User: The target is a cyclic nucleotide-binding domain-containing protein from Bacillota, and the binder is an 85-residue minibinder.
Target sequence: MSTDLIVRILKKIPFFEGLDARTLEFFARCATLIKVKKGEMIFREGQTSDKMYIIVQGKVEISRTGKDGQVRILAQLEHPDMLGEMTLLDGKPRSATAIAGEDSILFSLSRQDFQIFLKSNFPVALKIIETLSLRLRTADEQLGQS
Starting binder sequence: NKEKEIIKAAIKILKKLKKKANKIEKLLKKAKKNGMSDDIFDKRLFHISNAKNLLDFLADIAPDLQKDNKKNFFDSRISLVFAAQ

Folding the sequences together gives this model.
Amino acid sequence: MSTDLIVRILKKIPFFEGLDARTLEFFARCATLIKVKKGEMIFREGQTSDKMYIIVQGKVEISRTGKDGQVRILAQLEHPDMLGEMTLLDGKPRSATAIAGEDSILFSLSRQDFQIFLKSNFPVALKIIETLSLRLRTADEQLGQS
Amino acid sequence: NKEKEIIKAAIKILKKLKKKANKIEKLLKKAKKNGMSDDIFDKRLFHISNAKNLLDFLADIAPDLQKDNKKNFFDSRISLVFAAQ
């Protein structure tokens, strides 16, 4: 897939809104656009990999096998969620399985390339911090009410 | 130096968010001991673990965010992040 097409797709994504063309072109050179069909496995529990993914469109189901052999659904992820970022720094095996819940489009990139991207693009890091702040605030409020 | 001040503020926010995430994890573990179902616990723990990993990742790179870039995004974006606290 061409860099120009990837840049055009990136410009339509709210997460990348307001970033200049040089930044979008850098991301497009580091990232691979992946199309997955409903039911297709993206990665498996126990697999080792340096890849992370950003959901552009669609949904991804996260599951884990319990000690009793039963599969548990941990999350339903969608844009702009990221996956495969658990243990970004230490490279531990995948803690969960990721399967497309519907036809989906993802960006795939190495942890190293994502790190370089963020170091060069502080506004993206701020969007991630803002999202995390809101999620933690919500989680804290939910536990305080229970 | 405006960029340095914004980066220092971001580092402080990351430390505060990490502290909050650790508190939430402790409260979640207490709730499990007090009868929270494994299903609810596993789902919530997954999200807190993801948040902690991203916070650690951002904290690791935060001191290196001194590269030359267009600066007009910092002022408006950093205000929004701090206001969300």
Where does the binder sit, and what does the surface there offer?

Expert: Most of the site is the target's long helical stretch from Arg111 to Leu143, a greasy face that includes Phe114, Leu118, Phe122, Ile129, Leu132 and Leu136. Beside it lies a strand patch with Ile62, Arg72 and Leu74, and then Met86. Charge is scattered around the edges: Arg72, Lys119 and Arg135 are positive, Asp140 negative. The binder's helix 1 runs along Phe122, Ile129, Leu136 and Asp140. Its helix 2 crosses the middle, with Asp42 and Phe46 on the strand patch, Leu54, Leu55, Phe57 and Leu58 on the greasy face, and Asp64 paired with Lys119. Everything here, poses and outcomes alike, is computed from modelled complexes and the ratings of their interfaces; nothing is measured.

User: Take Leu28 to Pro, near the end of the binder's helix 1. What happens?

Expert: The variant is expected to be a much weaker binder, so the start remains the running best. Leu28 only grazes the target's Leu143, and the model finds no placement for Pro28 that it trusts. Since proline disrupts helices, the likely cost is to the binder's own shape rather than to that light contact.

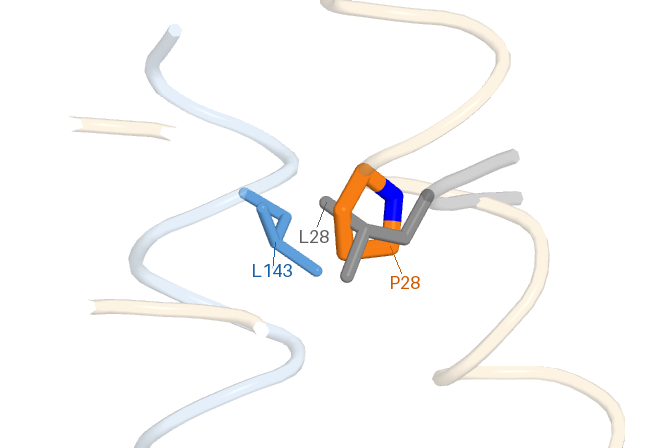
Leu28 to Pro, with the old side chain in gray, the new one in orange and the target's Leu143 in blue. Only one of the repeated predictions is pictured each time, with dashes for its possible hydrogen bonds; some don't hold up in repeat predictions, and the text doesn't count them.

User: Now two swaps together: Arg44 to Gln on helix 2 and Phe73 to Glu on helix 3.

Expert: The prediction puts this variant about level with the running best, which stays. Arg44 gives up a light touch on the target's Gln142 and Leu143, while Glu73 brushes Pro123, where Phe73 had no steady contact. Elsewhere the binder's Lys23 gains a salt bridge with Asp140, but Ile6 loses its packing on Phe122. Those gains and losses may roughly cancel.

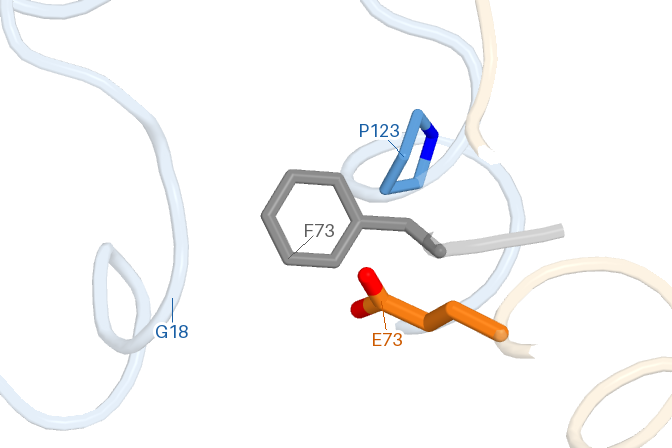
Phe73 to Glu, shown near the target's Gly18 and Pro123.

User: What about Phe57 to His, in the middle of helix 2?

Expert: It comes out behind in the prediction, and the running best is unchanged. Phe57 rests against the target's Phe114, Gln115 and Leu118; His57 has no reliably modelled position. Histidine is smaller and more polar, which probably suits this largely greasy pocket less well.

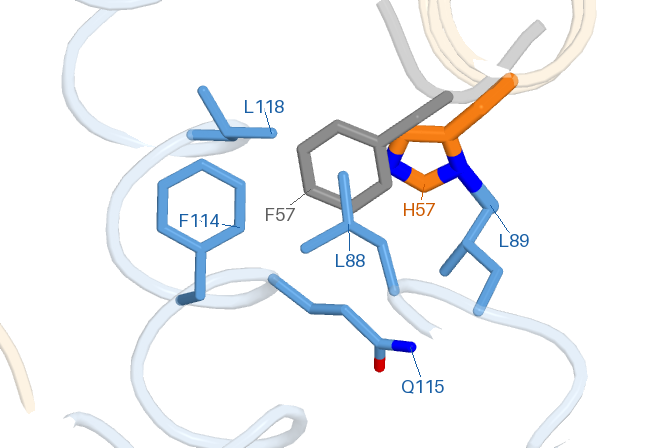
Phe57 to His, among the target's Leu88, Leu89, Phe114, Gln115 and Leu118.

User: Next, a pair on helix 2: Lys43 to Gln and Asn50 to Gln.

Expert: This variant is expected to be a stronger binder and becomes the running best. Gln43 still lies against the target's Leu74, as Lys43 did. Gln50 trades packing on Met86 for a light touch on Met82 and Leu83. Away from the swaps, the binder's Asn69 gains packing on Phe122 and a hydrogen bond to the backbone of Asn121. One possible reason is that losing Lys43's positive charge suits a patch that already holds Arg72, but the two swaps are not separated.

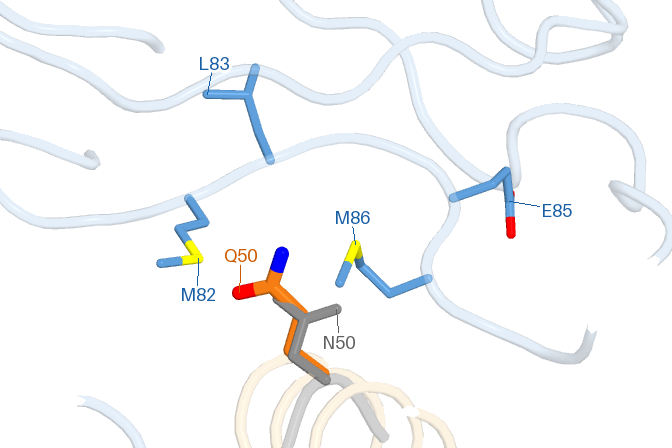
Asn50 to Gln, beside the target's Met82, Leu83, Glu85 and Met86.

User: With those two glutamines in place, try Lys67 to Glu in the loop after helix 2, along with Ile78 to Phe on helix 3.

Expert: The pair is computed to be unfavorable and is not kept. Position 67 has no steady target contact before or after. Ile78 packs on the target's Leu126, while Phe78 merely skims it, and Asn69 loses its hydrogen bond to the backbone of Asn121. The bulkier ring may fit poorly beside Leu126, though Glu67 could share the blame.

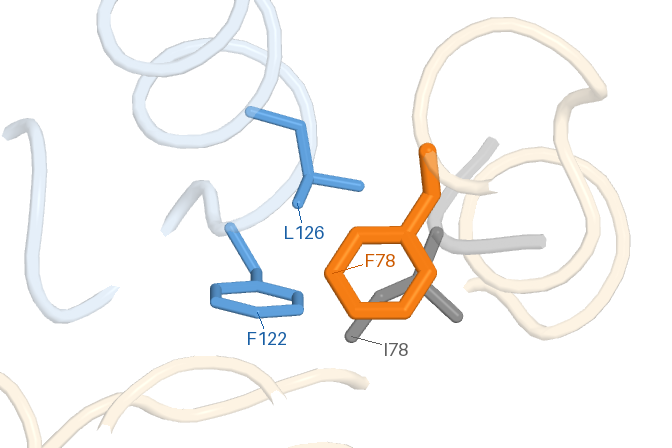
Ile78 to Phe, near the target's Phe122 and Leu126.

User: And Leu65 to Lys, near the end of helix 2?

Expert: No real change is predicted, so the running best stays. That is surprising from the contacts: Leu65 packs on the target's Phe122, Lys65 holds nothing steadily, and the neighboring Asp64 loses its salt bridge with Lys119. A second positive charge near Lys119 might explain that last loss, but the contacts don't show what makes up for it.

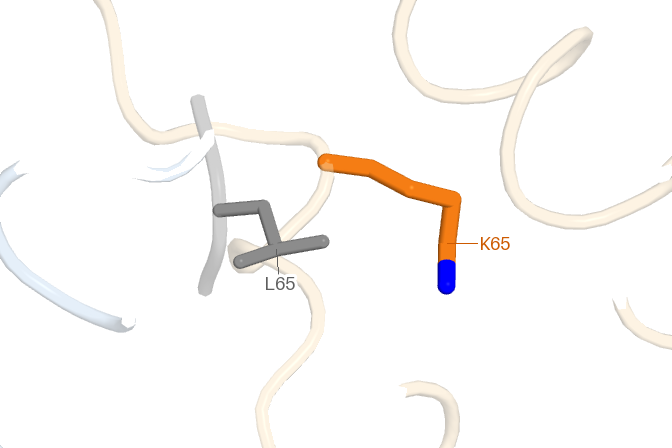
Leu65 to Lys, with the old binder laid onto the new pose and no target residue close enough to draw.

User: Two more together: Leu55 to Phe on helix 2 and Ile78 to Leu on helix 3.

Expert: A much weaker binder is expected, and the swaps are dropped. Phe55 keeps the target's Leu132 and adds Leu136, yet the binder's Leu17 and Lys20 both lose their packing on Leu136. Leu78 also loses Ile78's contact with Leu126. The larger ring probably crowds out helix 1's side chains, but the pair can't tell us how much each swap costs.

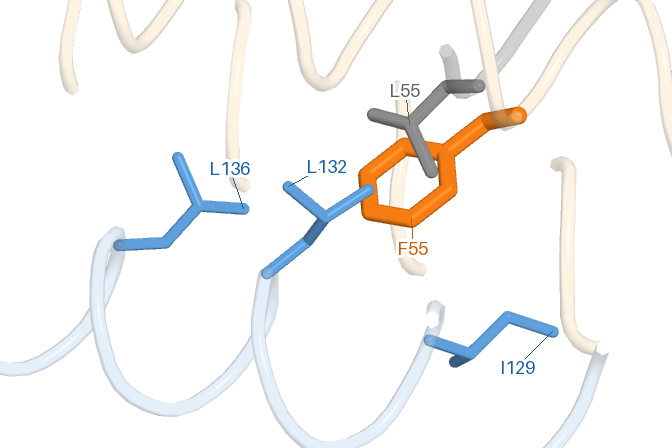
Leu55 to Phe, facing the target's Ile129, Leu132 and Leu136.

User: What does Ala51 to Asp do, on helix 2?

Expert: It comes out ahead in the prediction and is the new running best. Ala51 only skims the target's Leu132 and Leu136; Asp51 packs on both and forms a salt bridge with Arg135. Pairing opposite charges is the likely benefit. The pose shifts too: Phe57 gains packing on Arg111, while Asn69 loses its contacts with Asn121 and Phe122.

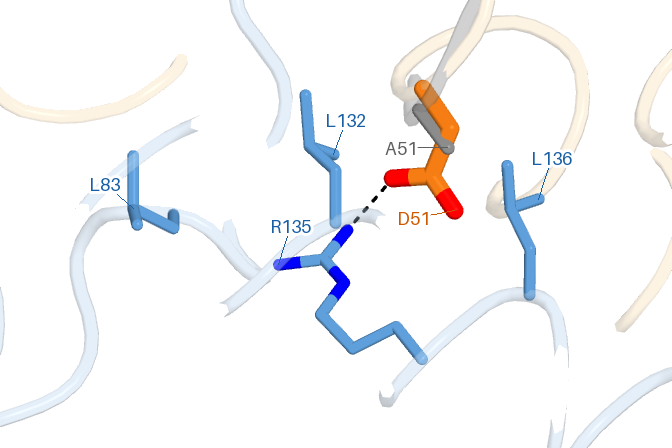
Ala51 to Asp, with the target's Leu83, Leu132, Arg135 and Leu136.

User: Keeping Asp51, change Phe46 to Tyr, on helix 2 over the strand patch.

Expert: The two are predicted to be about equal, so Phe46 stays for now. Both rings pack on the target's Ile62 and Leu74. Tyr46 swaps Met86 for Ala75 and adds a hydrogen bond to Glu85, and the pose shifts. An aromatic ring seems to suit this patch with or without the hydroxyl.

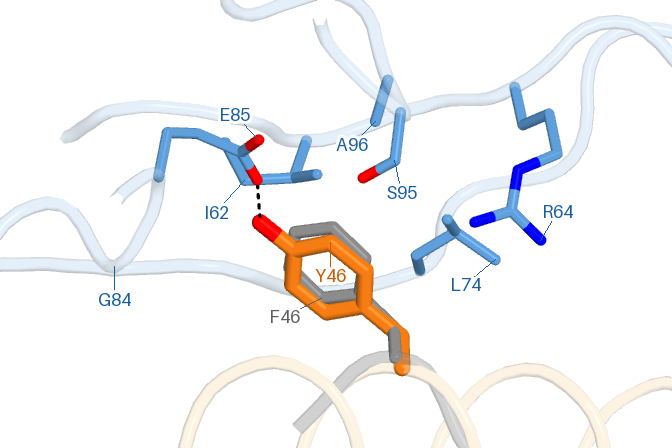
Phe46 to Tyr, over the target's Ile62, Arg64, Leu74, Gly84, Glu85, Ser95 and Ala96.

User: Then Asp42 to Glu on helix 2, with Asp68 to Tyr in the loop?

Expert: Again the outcome is roughly level, and neither swap is carried forward. Asp42 has a salt bridge with the target's Arg72; Glu42 packs on that arginine without one. Tyr68 gains packing on Lys119, and Asn69 forms hydrogen bonds to the backbone of Lys119 and Phe122. The new loop contacts may offset the weaker charge pairing.

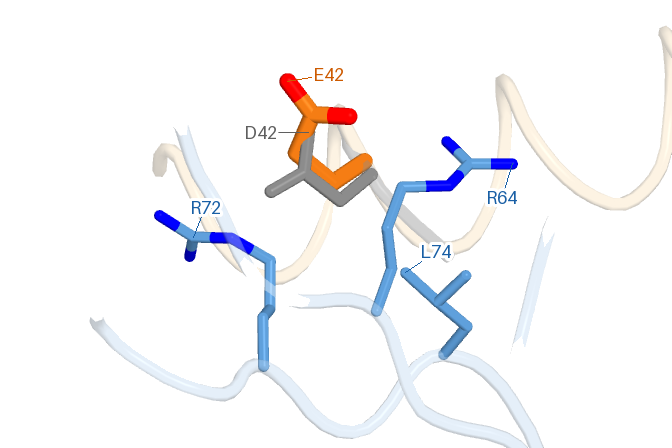
Asp42 to Glu, near the target's Arg64, Arg72 and Leu74.

User: Lys70 to Met, at the edge of the interface on helix 3?

Expert: This one is computed to be unfavorable, so Lys70 stays. Lys70 lightly touches the target's Ser120, and Met70 has no steady contact. So small a loss hardly explains the result; the pose also shifts, and the contacts give no clearer cause.

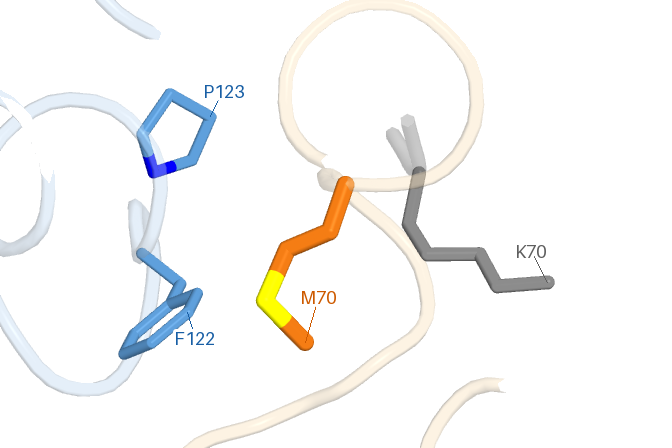
Lys70 to Met, with the old binder laid onto the new pose near the target's Phe122 and Pro123.

User: Try Ala21 to Gly, midway along helix 1.

Expert: It makes little difference in the prediction, and Ala21 is retained. Ala21 packs on the target's Leu136, which Gly21 barely reaches, and Asp51 loses its packing on that same leucine. Alanine's side chain is only a methyl group, so there may be little to lose here.

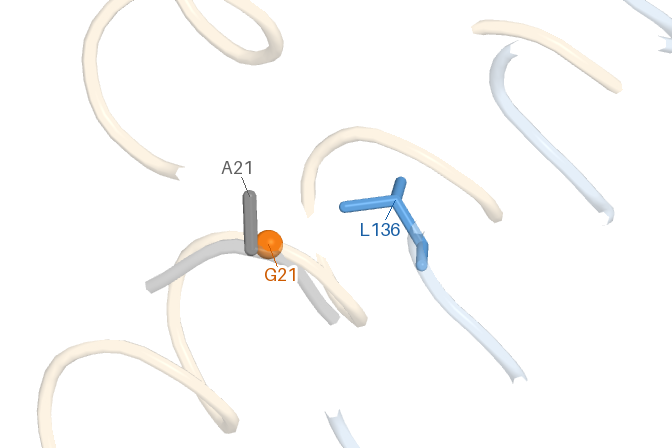
Ala21 to Gly, beside the target's Leu136.

User: Asp42 comes up again, this time to Val, together with Ala84 to Met near the end of helix 3.

Expert: The variant falls far behind in the prediction, and the running best holds. Asp42's salt bridge with the target's Arg72 has no replacement, and the model is unsure where either new side chain goes. Valine can't pair with a positive charge, which probably hurts, but Met84 changes at the same time and may contribute.

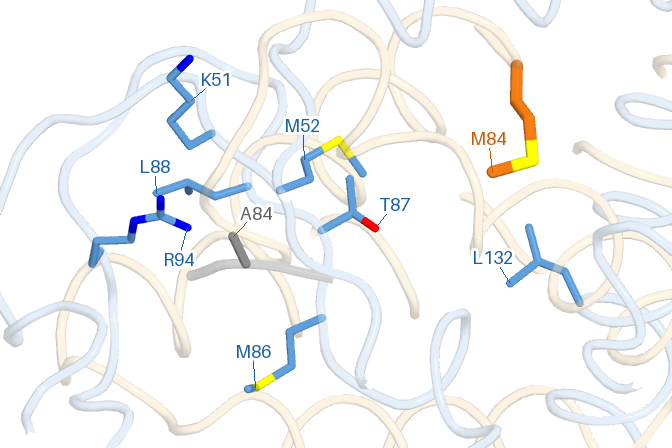
Ala84 to Met, with the variant laid onto the earlier design's pose near the target's Lys51, Met52, Met86, Thr87, Leu88, Arg94 and Leu132.

User: What follows from Gln66 to Asp, at the end of helix 2?

Expert: A weaker binder is expected, so Gln66 stays. Its backbone shares a hydrogen bond with the backbone of the target's Lys119, and that bond is gone with Asp66, which has no steady contact at all. An acid near a lysine sounds attractive, but here the lost backbone bond probably matters more.

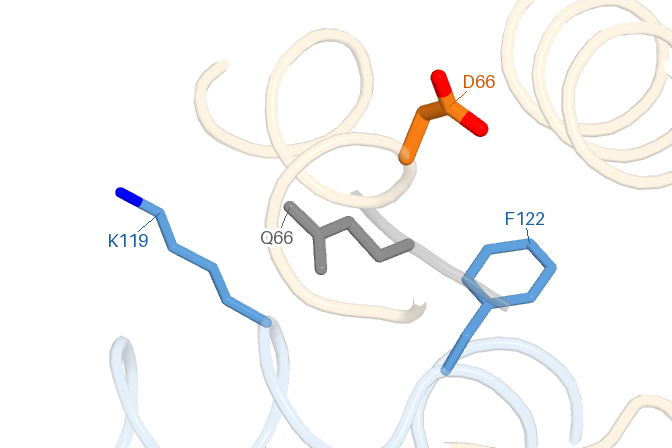
Gln66 to Asp, close to the target's Lys119 and Phe122.

User: Another pair: Leu14 to Tyr on helix 1 and Lys67 to Ala in the loop.

Expert: Together they are expected to bind much more weakly, and both are set aside. Tyr14 still packs on the target's Ile129, as Leu14 does, while Ala67 loses Lys67's packing on Phe122. The binder even gains contacts with Ala125 and Pro123 as the pose shifts. A bulkier, more polar side chain at 14 may fit this greasy spot badly, but the two swaps are not separated.

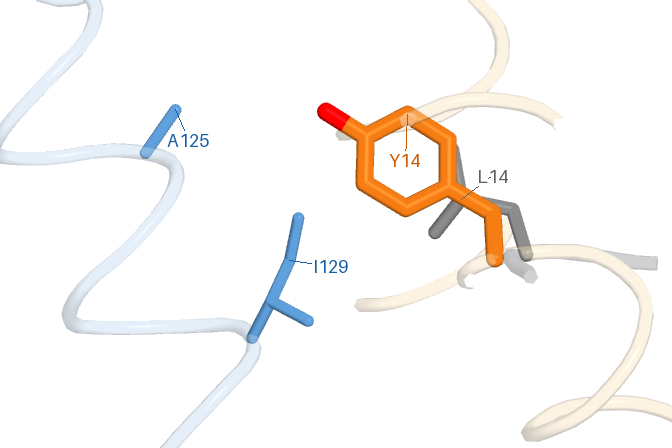
Leu14 to Tyr, against the target's Ala125 and Ile129.

User: Now Leu27 to Lys on helix 1, paired with Phe46 to Tyr again.

Expert: This pair is computed to be favorable and becomes the running best. Leu27 barely meets the target's Asp140 and Leu143, whereas Lys27 forms a salt bridge with Asp140. Tyr46 keeps Ile62 and Leu74 and takes up Ala75 in place of Met86. On this same background Tyr46 alone is predicted to be about neutral, so the gain probably depends on Lys27 and its charge pairing, though Lys27 is never tested by itself.

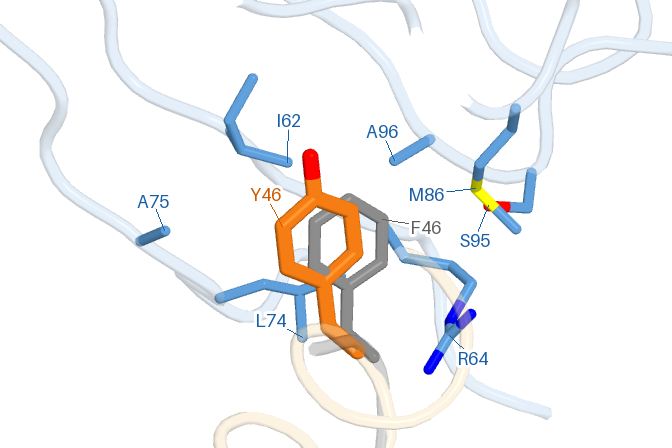
Phe46 to Tyr, alongside the target's Ile62, Arg64, Leu74, Ala75, Met86, Ser95 and Ala96.

User: On top of that, Leu54 to Met on helix 2 and Arg77 to His on helix 3?

Expert: The prediction barely moves, so neither swap is adopted. Met54 keeps Leu54's packing on the target's Ile128 and Leu132 and adds Phe114. His77 grazes Lys127, where Arg77 has nothing steady, and Asp51 loses its packing on Arg135. Both leucine and methionine are greasy, so position 54 may tolerate either.

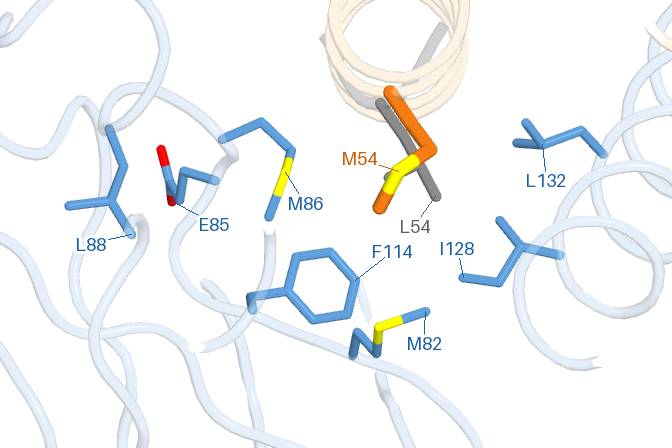
Leu54 to Met, among the target's Met82, Glu85, Met86, Leu88, Phe114, Ile128 and Leu132.

User: And Arg77 to His again, but with Asn53 to Ala on helix 2?

Expert: Once more the result is about level, and the running best stays put. Ala53 packs on the target's Met86 just as Asn53 does, and position 77 has no steady contact either way. Asp51 again loses its packing on Arg135. The polar group of Asn53 probably adds little against a greasy methionine.

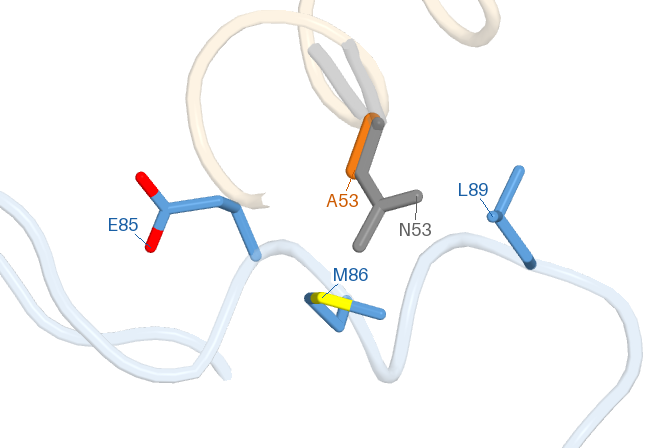
Asn53 to Ala, near the target's Glu85, Met86 and Leu89.

User: What about Leu17 to Ile on helix 1 with Asp64 to Glu on helix 2?

Expert: The pair lands far behind in the prediction and is not kept. Glu64 holds on to the salt bridge with the target's Lys119 and even adds a hydrogen bond to Gln115. Leu17, however, packs on Ser133 and Leu136, and Ile17 only skims them; Lys20 and Asp51 lose their packing on Leu136 as well. Isoleucine's different shape may fit worse here, but no variant tests it alone.

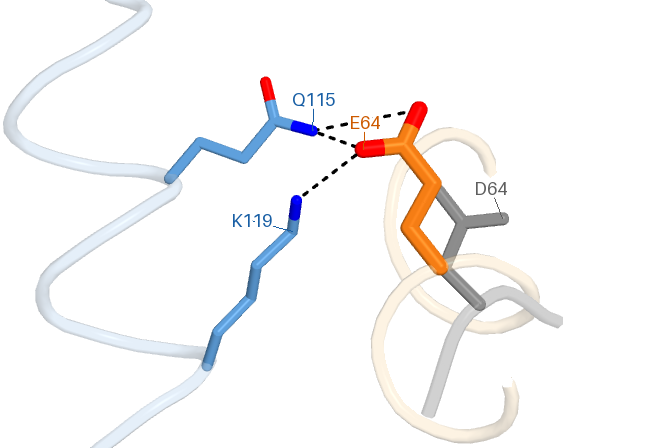
Asp64 to Glu, facing the target's Gln115 and Lys119.

User: So which design is best overall, and how does it compare with the start?

Expert: The best is the running best that carries Lys43 to Gln, Asn50 to Gln, Ala51 to Asp, Leu27 to Lys and Phe46 to Tyr. It is expected to be a much stronger binder than the start, and its interface is modelled with confidence, though whether it really binds is unknown.
Final binder sequence: NKEKEIIKAAIKILKKLKKKANKIEKKLKKAKKNGMSDDIFDQRLYHISQDKNLLDFLADIAPDLQKDNKKNFFDSRISLVFAAQ
In its final pose, Lys27 pairs with the target's Asp140, and Asp51 with Arg135. Asp39 and Asp42 both pair with Arg72, and Asp64 with Lys119. Gln43 packs on Leu74 and hydrogen-bonds to the backbone of Ile73, Tyr46 covers Ile62, Leu74 and Ala75, and Gln50 packs on Met86.

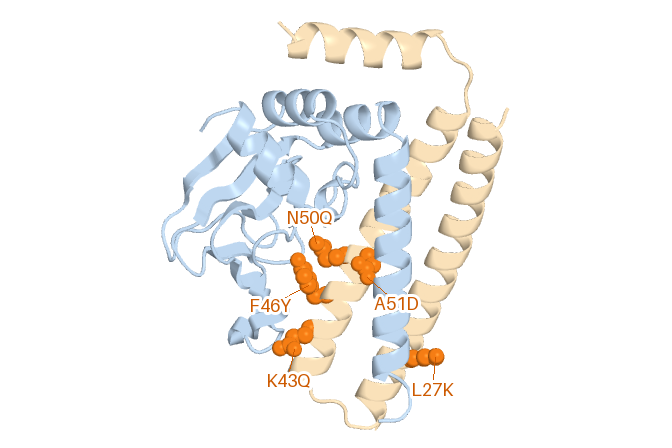
The whole final complex, with the target in pale blue, the binder in pale orange and the side chains that differ from the start as orange spheres.

User: What, then, does this target want from a binder?

Expert: The predictions favor a greasy core ringed by well-matched charges. On helix 1, Leu14 and Leu17 face Ile129, Ser133 and Leu136, and leucine looks the safer choice at both, although each alternative was tried alongside another swap. On helix 2, Leu55 and Phe57 carry the center. Phe57 calls for a large greasy ring, since histidine alone is predicted to be worse, while a bigger ring at 55 is suspect but not isolated. Position 54 seems to accept leucine or methionine, and position 46 either phenylalanine or tyrosine.

Around that core, acids suit the target's positive residues: Asp51 for Arg135, the clearest single gain, Asp42 for Arg72, and Asp64 for Lys119. Glutamate appears tolerable at 42, but valine there came with a large predicted loss in a joint variant. A lysine at 27 suits Asp140, probably the source of the gain it shares with Tyr46.

The predictions also advise against proline in helix 1 at position 28 and against disturbing Gln66, whose backbone bonds to Lys119. Helix 3 is not free to change just because it touches little: Lys70 to Met is predicted to hurt, and both changes at Ile78 sit in losing pairs. Finally, new contacts alone are a poor guide, because several variants gain some and still come out behind.